The target is ribosome-binding factor A from an unclassified Acidobacteriota bacterium.

Target sequence: MRERGHRAERVAELIREELGELLQCEVKDPRVGFATVIAVHVSADMRTARVAVSILGDESQKKQSMEGLASARNYLRHELAQRLGLRHVPAMVFELDRTEESAQRIEELLRQSRNKP

Starting antibody Fv, numbered sequentially along each chain: VH: QVQLKQSGPGLVAPSQSLSITCTVSGFSFDLAVVSWVRQPPGKGLEWLGVIYAKDDKLYNSALKSRLTISKDNSKSQVFLKMNSLQSEDTARYYCASFTYKASEPDYWGQGTSVTVSA VL: DVLMTQSPLSLPVSLGDQASISCRSSQSLVNEFRILFLEWYLQKPGQSPKLLIYKASDRASGVPNRFSGSGSGTDFTLKISRVEAEDLGVYYCFQLLINTWTFGGGTKLEIK

Here is the predicted structure of the unmutated complex.
Amino acid sequence: MRERGHRAERVAELIREELGELLQCEVKDPRVGFATVIAVHVSADMRTARVAVSILGDESQKKQSMEGLASARNYLRHELAQRLGLRHVPAMVFELDRTEESAQRIEELLRQSRNKP
Amino acid sequence: QVQLKQSGPGLVAPSQSLSITCTVSGFSFDLAVVSWVRQPPGKGLEWLGVIYAKDDKLYNSALKSRLTISKDNSKSQVFLKMNSLQSEDTARYYCASFTYKASEPDYWGQGTSVTVSA
Amino acid sequence: DVLMTQSPLSLPVSLGDQASISCRSSQSLVNEFRILFLEWYLQKPGQSPKLLIYKASDRASGVPNRFSGSGSGTDFTLKISRVEAEDLGVYYCFQLLINTWTFGGGTKLEIK
Repeated sequence: MRERGHRAERVAELIREELGELLQCEVKDPRVGFATVIAVHVSADMRTARVAVSILGDESQKKQSMEGLASARNYLRHELAQRLGLRHVPAMVFELDRTEESAQRIEELLRQSRNKP
Repeated sequence: QVQLKQSGPGLVAPSQSLSITCTVSGFSFDLAVVSWVRQPPGKGLEWLGVIYAKDDKLYNSALKSRLTISKDNSKSQVFLKMNSLQSEDTARYYCASFTYKASEPDYWGQGTSVTVSA
Repeated sequence: DVLMTQSPLSLPVSLGDQASISCRSSQSLVNEFRILFLEWYLQKPGQSPKLLIYKASDRASGVPNRFSGSGSGTDFTLKISRVEAEDLGVYYCFQLLINTWTFGGGTKLEIK
């Protein structure tokens, strides 16, 4: 069901995929390497992206990782604009997701990473 | 052409403070991460600290009580201040800048030779 | 803090030889998702260090394919398949964990 228009949903999915790869593979700040993108929601006017992340580690690691994400935000917007060919990437707001389902999702992604050659 | 230019004194009396300025040009400073590294004569590299885009910082744990890293975005400058210098702090001090992109090479300043002598 | 130990401290070679440099860390540098926290640098005489390898095994832009990095956990290796004159200098491994970033002690690659 299209709730916010087809374009916002597609941009959200592109952001989720590209941002996930950036945080895992491309960012020199190790604090962001503990974060997994769980979901992205792009506003109907395409100006804001709410990015739900889950962070592996204790409360100190979660705090440091959220600080790293906030610090890298401008770099991440710049990189997403380049990769997606967008003139204006939505402003990103990172939110910590603490649900048990997010923890299980991280464990699932960890198993997938360990099975790669 | 990315450049990091360093300025600061080369001779420091014992127990005094060191201040070095690193000026970054040739790429967007708001995307820059700046690290400070020193190398005593004839010895290896020692990391001192890093400042990220939103002024969040990490310091070498052994030195952090004496270190302050700060920046001025309007001037594209990063500052290193180190207090209570002793002879073992004699070294060449480098600033090094990278974007957050892991595959890009770092850019290094020319280094500032600092001698601590009576 | 993470301690980084390199061996050998000095590695004399002839041009064209293979060279192998070891780096060990006091803590695992592999998080649950990837090996991301180990780099290799070359410092040529009179120059600043330059990045060769990031994420333990990925070559930085412009680095020849004769350089290769490998390793896991706490043990890492840099190999140079055919040493050239421009490869001479001091090699440093470098870890960048959230708490502290640490260079190894260096390995000098020199003509025997």

Every structure and binding outcome below comes from computation rather than measurement.

## Mutant 1: heavy-chain Tyr52Asn

Problem: Heavy-chain Tyr52, in CDR-H2, lies against target Asp29 and Arg31. Does predicted binding get worse or better with Tyr52Asn?

Solution: Much worse, most likely. No reliable bound structure emerges, so the new contacts are unknown. Asparagine probably cannot replace the broad aromatic face that tyrosine offers these residues. The starting sequence remains the working design.

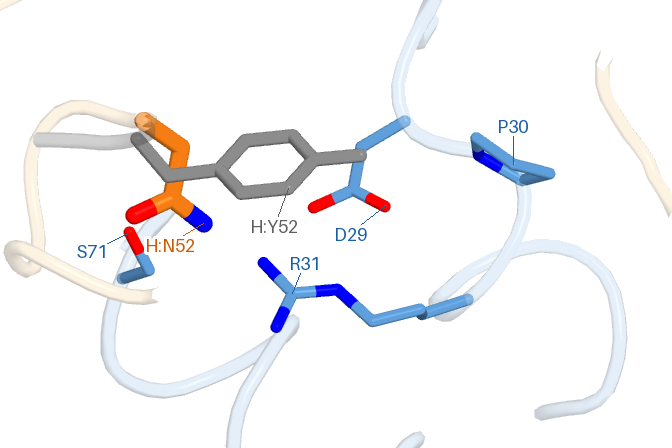
Heavy-chain Tyr52Asn is overlaid on the earlier pose near target Asp29, Pro30, Arg31 and Ser71, with the old side chain gray, the new one orange and target residues blue. Each close-up shows one of several predicted models, with close polar atoms joined by dashes; the text follows the consensus of the predictions, so the two can differ.

## Mutant 2: heavy-chain Leu31Ile and Leu58Tyr

Problem: Heavy-chain Leu31, in CDR-H1, touches target Asn74, Tyr75 and His78, while Leu58, in CDR-H2, has no consistent partner. What do Leu31Ile and Leu58Tyr do to the modelled strength of the complex?

Solution: They strengthen it in the prediction, and both enter the working design. Ile31 keeps Asn74 and Tyr75 but loses His78. Tyr58 rests against target Arg31 and hydrogen-bonds to it and to Glu67. A ring tipped with a hydroxyl plausibly suits this charged patch better than leucine, though neither mutation is tested alone.

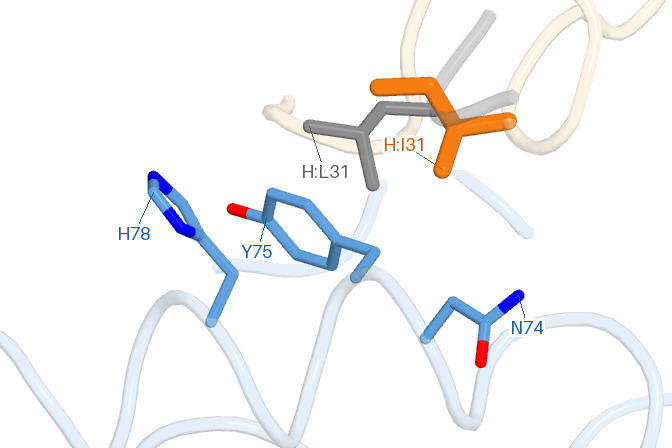
Heavy-chain Leu31Ile is shown with target Asn74, Tyr75 and His78.

## Mutant 3: heavy-chain Tyr52Arg and light-chain Arg34Lys

Problem: Heavy-chain Tyr52 contacts target Asp29 and Arg31, and light-chain Arg34, in CDR-L1, makes no lasting contact. Is the mutant with Tyr52Arg and Arg34Lys predicted to bind worse than the working design?

Solution: Yes, far worse, and both mutations are dropped. The complex cannot be modelled with confidence. Arginine might pair with Asp29, but it also brings positive charge toward Arg31. Given mutant 1, losing the ring is the likelier cause, although Arg34Lys may contribute.

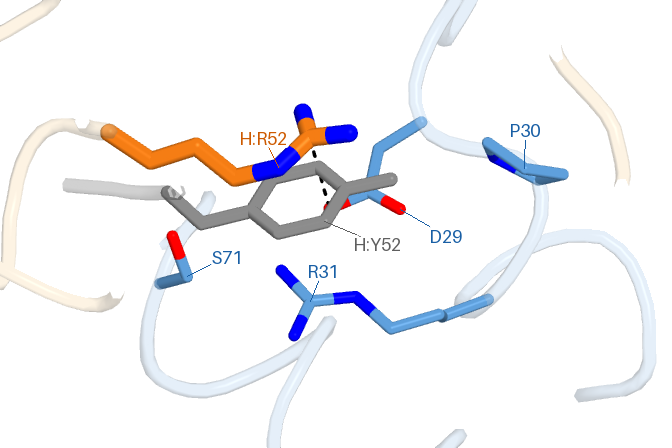
Heavy-chain Tyr52Arg is shown with target Asp29, Pro30, Arg31 and Ser71.

## Mutant 4: light-chain Glu32Pro

Problem: Light-chain Glu32, in CDR-L1, leans on target Leu110. True or false: Glu32Pro would boost predicted affinity.

Solution: True, predicted affinity goes up, and Pro32 joins the working design. It settles against target Phe34 and Leu56. These hydrophobic neighbors probably suit a nonpolar ring better than a carboxylate, and proline may also steady the loop.

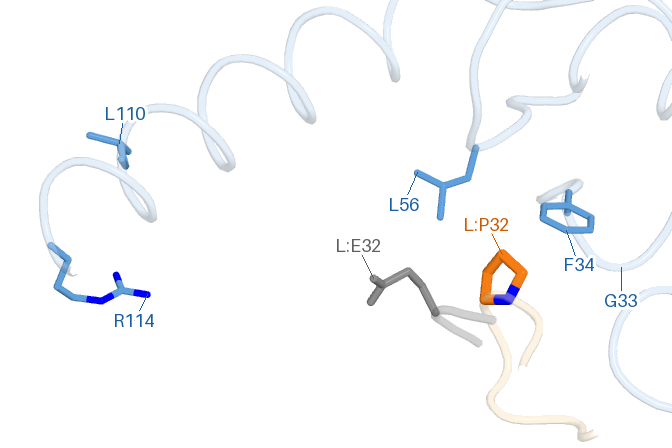
Light-chain Glu32Pro is shown with target Gly33, Phe34, Leu56, Leu110 and Arg114.

## Mutant 5: light-chain Phe33Asn and Ile98Thr

Problem: Light-chain Phe33, in CDR-L1, now touches target Gln24 and Gly33, while Ile98, in CDR-L3, has no regular partner. Where does the mutant with Phe33Asn and Ile98Thr stand relative to the working design?

Solution: Behind it in predicted binding, so neither mutation is kept. Asn33 touches target Phe34 and hydrogen-bonds to the backbone of Leu23, Gly33 and Phe34, while Thr98 stays unengaged. Elsewhere, heavy-chain Tyr52 loses target Asp29, and heavy-chain Ala53 and Lys54 lose their backbone hydrogen bonds to target Ser71. The local gains may come at the cost of how CDR-H2 sits.

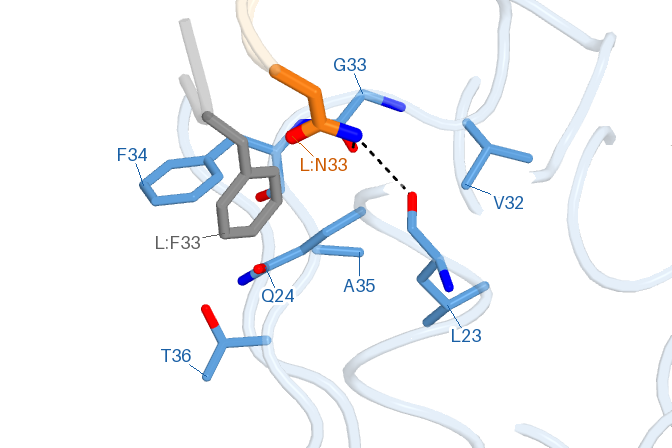
Light-chain Phe33Asn is shown with target Leu23, Gln24 and Val32 through Thr36.

## Mutant 6: light-chain Phe33Asn

Problem: Light-chain Phe33 meets target Gln24 and Gly33. Does predicted binding get worse or better with Phe33Asn alone?

Solution: Worse, most likely, so Phe33 stays. Asn33 hydrogen-bonds to the backbone of target Val32 and touches Gly33 and Phe34. Heavy-chain Lys101 gains a salt bridge to target Glu79, but light-chain Pro32 loses target Leu56 and heavy-chain Asp56 loses target Ser71. This mutation is enough to cause a setback without Ile98Thr, perhaps because new hydrogen bonds must pay for displacing water and do not make up for the ring.

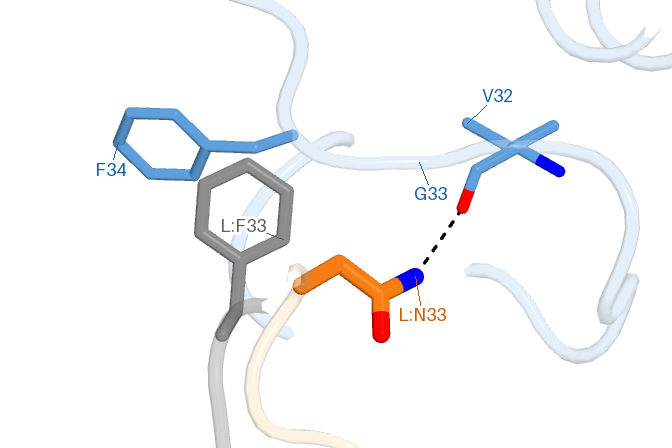
Light-chain Phe33Asn is shown near target Val32, Gly33 and Phe34, with the old binder overlaid on the new pose.

## Mutant 7: heavy-chain Thr99Ser and light-chain Leu97Ile

Problem: Heavy-chain Thr99, in CDR-H3, only grazes target Lys28, and light-chain Leu97, in CDR-L3, rests on target Phe34. What do Thr99Ser and Leu97Ile do to the modelled strength of the complex?

Solution: Nothing notable is predicted, and the working design is unchanged. Ser99 still brushes Lys28, while Ile97 trades Phe34 for a faint contact with Pro30. Both swaps preserve the side chain's character, at positions that seem to contribute little.

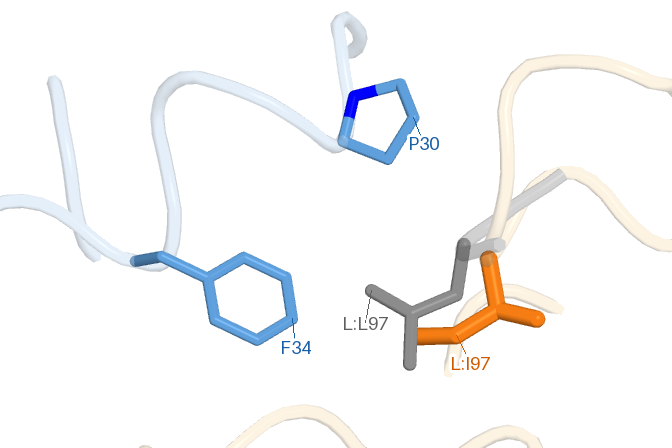
Light-chain Leu97Ile is shown with target Pro30 and Phe34.

## Mutant 8: heavy-chain Asp56Tyr and light-chain Pro32Val

Problem: Heavy-chain Asp56, in CDR-H2, forms a salt bridge with target Arg31 and a hydrogen bond with Ser71, close to the like-charged Glu67. Light-chain Pro32 contacts target Phe34 and Leu56. Is the mutant with Asp56Tyr and Pro32Val predicted to bind worse than the working design?

Solution: Yes, far worse, and it is discarded. No trustworthy binding arrangement is found. Tyrosine cannot form the salt bridge and needs more room, while valine lacks proline's backbone constraint. Either change could be responsible.

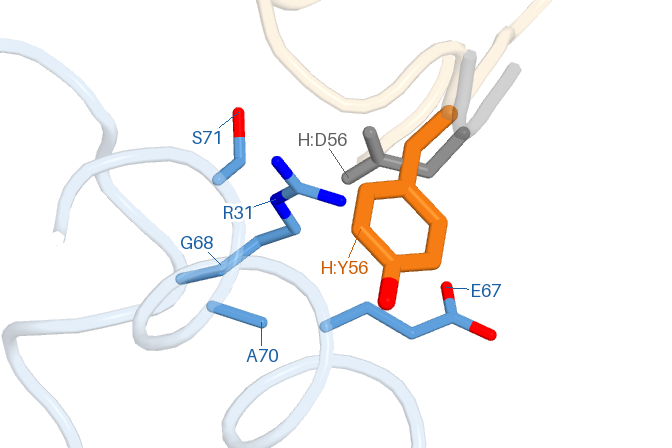
Heavy-chain Asp56Tyr is shown with target Arg31, Glu67, Gly68, Ala70 and Ser71.

## Mutant 9: heavy-chain Tyr52Leu

Problem: Heavy-chain Tyr52 sits against target Asp29 and Arg31. True or false: Tyr52Leu would boost predicted affinity.

Solution: False; predicted affinity falls sharply, and Tyr52 is retained. Again the complex has no dependable structure. Polar, charged and aliphatic replacements all fare badly, which suggests that this site needs tyrosine's flat ring, and perhaps its hydroxyl.

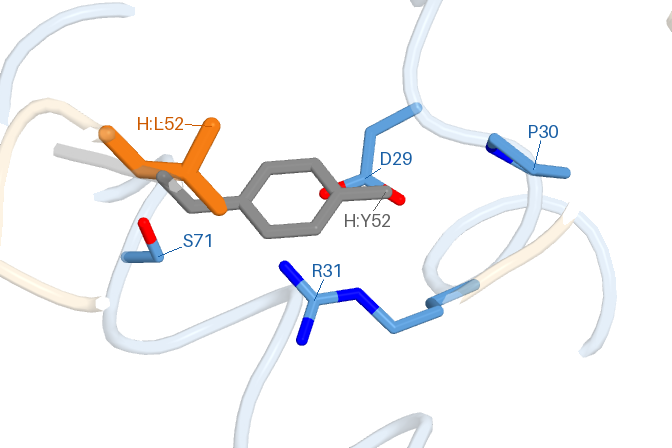
Heavy-chain Tyr52Leu is shown with target Asp29, Pro30, Arg31 and Ser71.

## Mutant 10: heavy-chain Tyr100Asp

Problem: Heavy-chain Tyr100, in CDR-H3, nestles among target Val27, Asp29, Ala72 and Tyr75. It hydrogen-bonds to Ser71, including its backbone, and pairs backbone to backbone with Lys28. Where does Tyr100Asp stand relative to the working design?

Solution: Far behind in predicted binding, so Tyr100 stays. Asp100 keeps Val27, Tyr75 and the Lys28 backbone bond, but loses Ala72 and Ser71 and places negative charge beside Asp29. Heavy-chain Asp56 also loses its bond to target Ser71. Poorer filling of the site and charge repulsion probably act together.

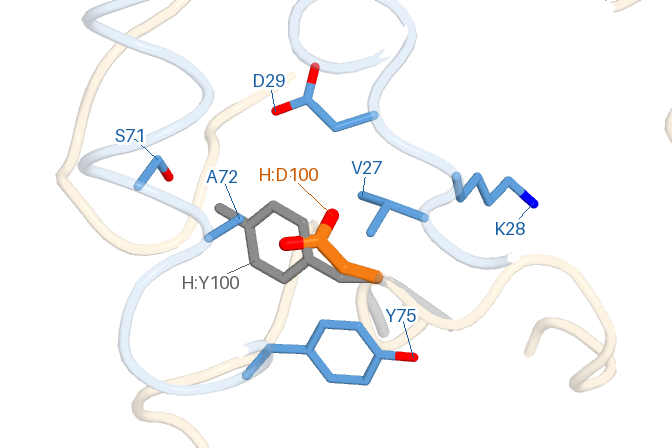
Heavy-chain Tyr100Asp is shown with target Val27, Lys28, Asp29, Ser71, Ala72 and Tyr75.

## Mutant 11: heavy-chain Asp56Glu and light-chain Pro32Gly

Problem: Heavy-chain Asp56 links target Arg31 and Ser71, and light-chain Pro32 lies on target Phe34 and Leu56. Does predicted binding get worse or better with Asp56Glu and Pro32Gly?

Solution: Much worse, most likely, and neither is adopted. Glu56 still bonds to Ser71 but loses the Arg31 salt bridge despite keeping the charge, so side-chain length may matter. Gly32 gains a backbone hydrogen bond with target Gly33 but gives up proline's packing and rigidity. The two effects cannot be separated.

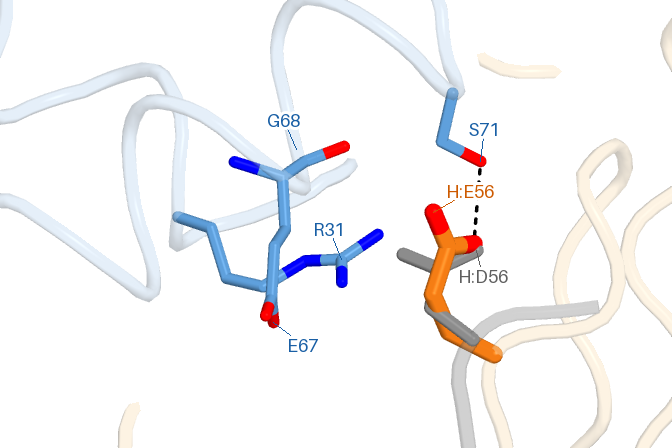
Heavy-chain Asp56Glu is shown with target Arg31, Glu67, Gly68 and Ser71.

## Mutant 12: heavy-chain Asp56Ser and light-chain Phe33Tyr

Problem: Heavy-chain Asp56 engages target Arg31 and Ser71, and light-chain Phe33 touches target Gln24 and Gly33. What do Asp56Ser and Phe33Tyr do to the modelled strength of the complex?

Solution: They weaken it greatly in the prediction, and the working design stands. Ser56 hydrogen-bonds to target Glu67 in place of its former partners. Tyr33 contacts target Gln24, Phe34 and Leu56 and bonds to Thr36, but heavy-chain Ile31 loses target Asn74 and Tyr75. Every mutant that changes Asp56 does badly, which points to the salt bridge, though each also carries a light-chain mutation.

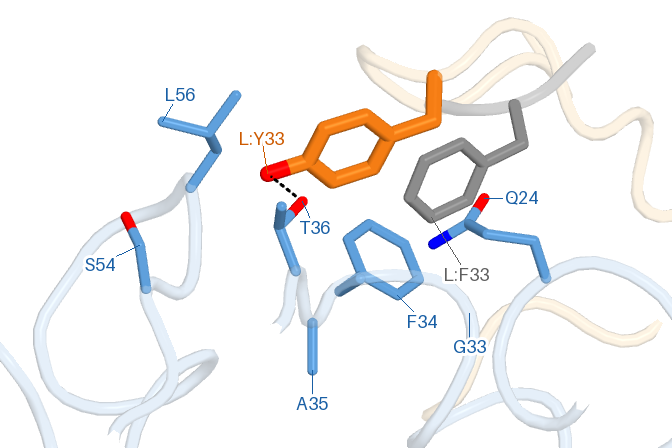
Light-chain Phe33Tyr is shown with target Gln24, Gly33, Phe34, Thr36 and Leu56.

## Mutant 13: heavy-chain Ala102Pro and light-chain Ala60Leu

Problem: Heavy-chain Ala102, in CDR-H3, touches target Glu26 and Lys28 and shares a backbone hydrogen bond with Glu26. Light-chain Ala60, in CDR-L2, has no persistent target contact. Is the mutant with Ala102Pro and Ala60Leu predicted to bind worse than the working design?

Solution: No, it is predicted to bind better, and both mutations are carried forward. Pro102, which has no backbone NH, loses the hydrogen bond but fits along the target loop at Glu26, Val27 and Lys28. Light-chain Ile35 also gains target Cys25. Leu60 remains unengaged, so proline's fit and stiffness are the likelier explanation, although the pairing leaves this unproven.

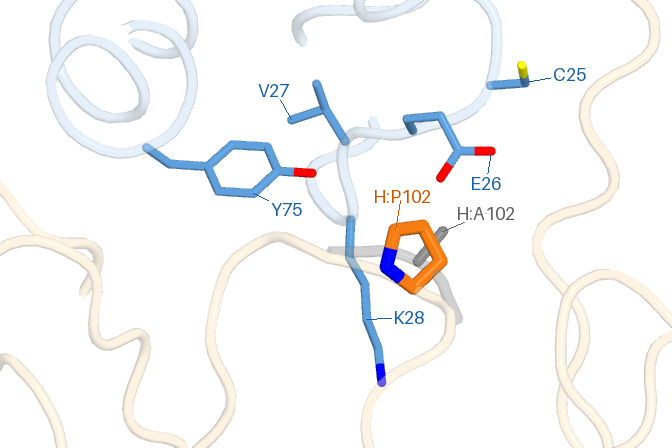
Heavy-chain Ala102Pro is shown with target Cys25 through Lys28 and Tyr75.

## Mutant 14: heavy-chain Pro102Tyr and light-chain Ile98Met

Problem: Heavy-chain Pro102 lies along target Glu26, Val27 and Lys28, and light-chain Ile98 just brushes target Pro30. True or false: Pro102Tyr with Ile98Met would boost predicted affinity.

Solution: False; predicted affinity goes down, and neither is kept. Tyr102 touches the same residues and restores the Glu26 backbone bond, while Met98 finds no stable partner. Light-chain Ile35 loses target Cys25, but light-chain Asn31 and Pro32 gain contacts. These changes do not clearly explain the decline, and lost proline rigidity is one possibility.

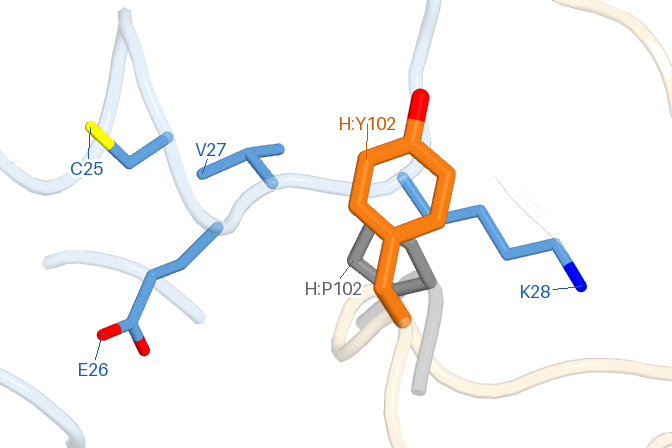
Heavy-chain Pro102Tyr is shown near target Cys25 through Lys28, with the old binder overlaid on the new pose.

## What the target wants

The best design is mutant 13, which has a confidently modelled interface and is predicted to bind far better than the start. It carries heavy-chain Leu31Ile, Leu58Tyr and Ala102Pro, and light-chain Glu32Pro and Ala60Leu.

Final sequence: VH: QVQLKQSGPGLVAPSQSLSITCTVSGFSFDIAVVSWVRQPPGKGLEWLGVIYAKDDKYYNSALKSRLTISKDNSKSQVFLKMNSLQSEDTARYYCASFTYKPSEPDYWGQGTSVTVSA VL: DVLMTQSPLSLPVSLGDQASISCRSSQSLVNPFRILFLEWYLQKPGQSPKLLIYKASDRLSGVPNRFSGSGSGTDFTLKISRVEAEDLGVYYCFQLLINTWTFGGGTKLEIK

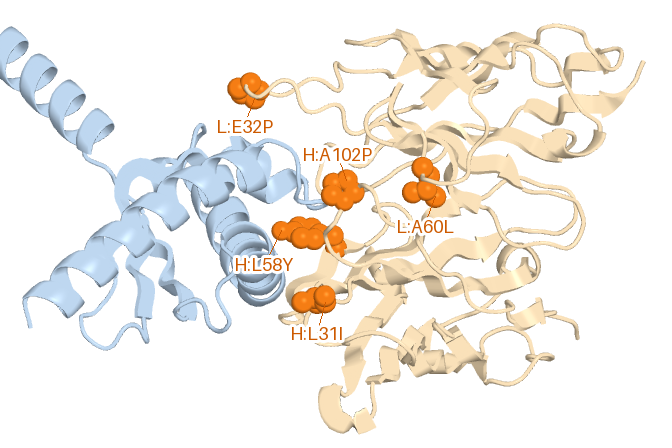
The final complex is shown with the target pale blue, the binder pale orange and the side chains that differ from the start as orange spheres.

The predictions favor a binder that grips the target's Cys25 to Asp29 loop and the nearby helical surfaces around Arg31 and Ser71 to Tyr75. The clearest requirements are heavy-chain Tyr52, against Asp29 and Arg31, and heavy-chain Tyr100, reaching between the loop and Ser71. With less direct evidence, they favor a short acidic side chain at heavy-chain 56 and a tyrosine at 58, both facing target Arg31, and proline at heavy-chain 102. Salt bridges from light-chain Glu39 to target Lys28 and from heavy-chain Lys101 to target Glu79 appear in the final model but are untested.

In the light chain, the predictions prefer proline to glutamate at 32 and phenylalanine to asparagine at 33, although neither residue keeps a steady contact in the final model. They argue against removing the aromatic rings at heavy-chain 52 and 100, putting an acid beside target Asp29, or breaking the salt bridge to target Arg31. An extra hydrogen bond does not by itself signal better predicted binding, especially when it costs packing or rigidity.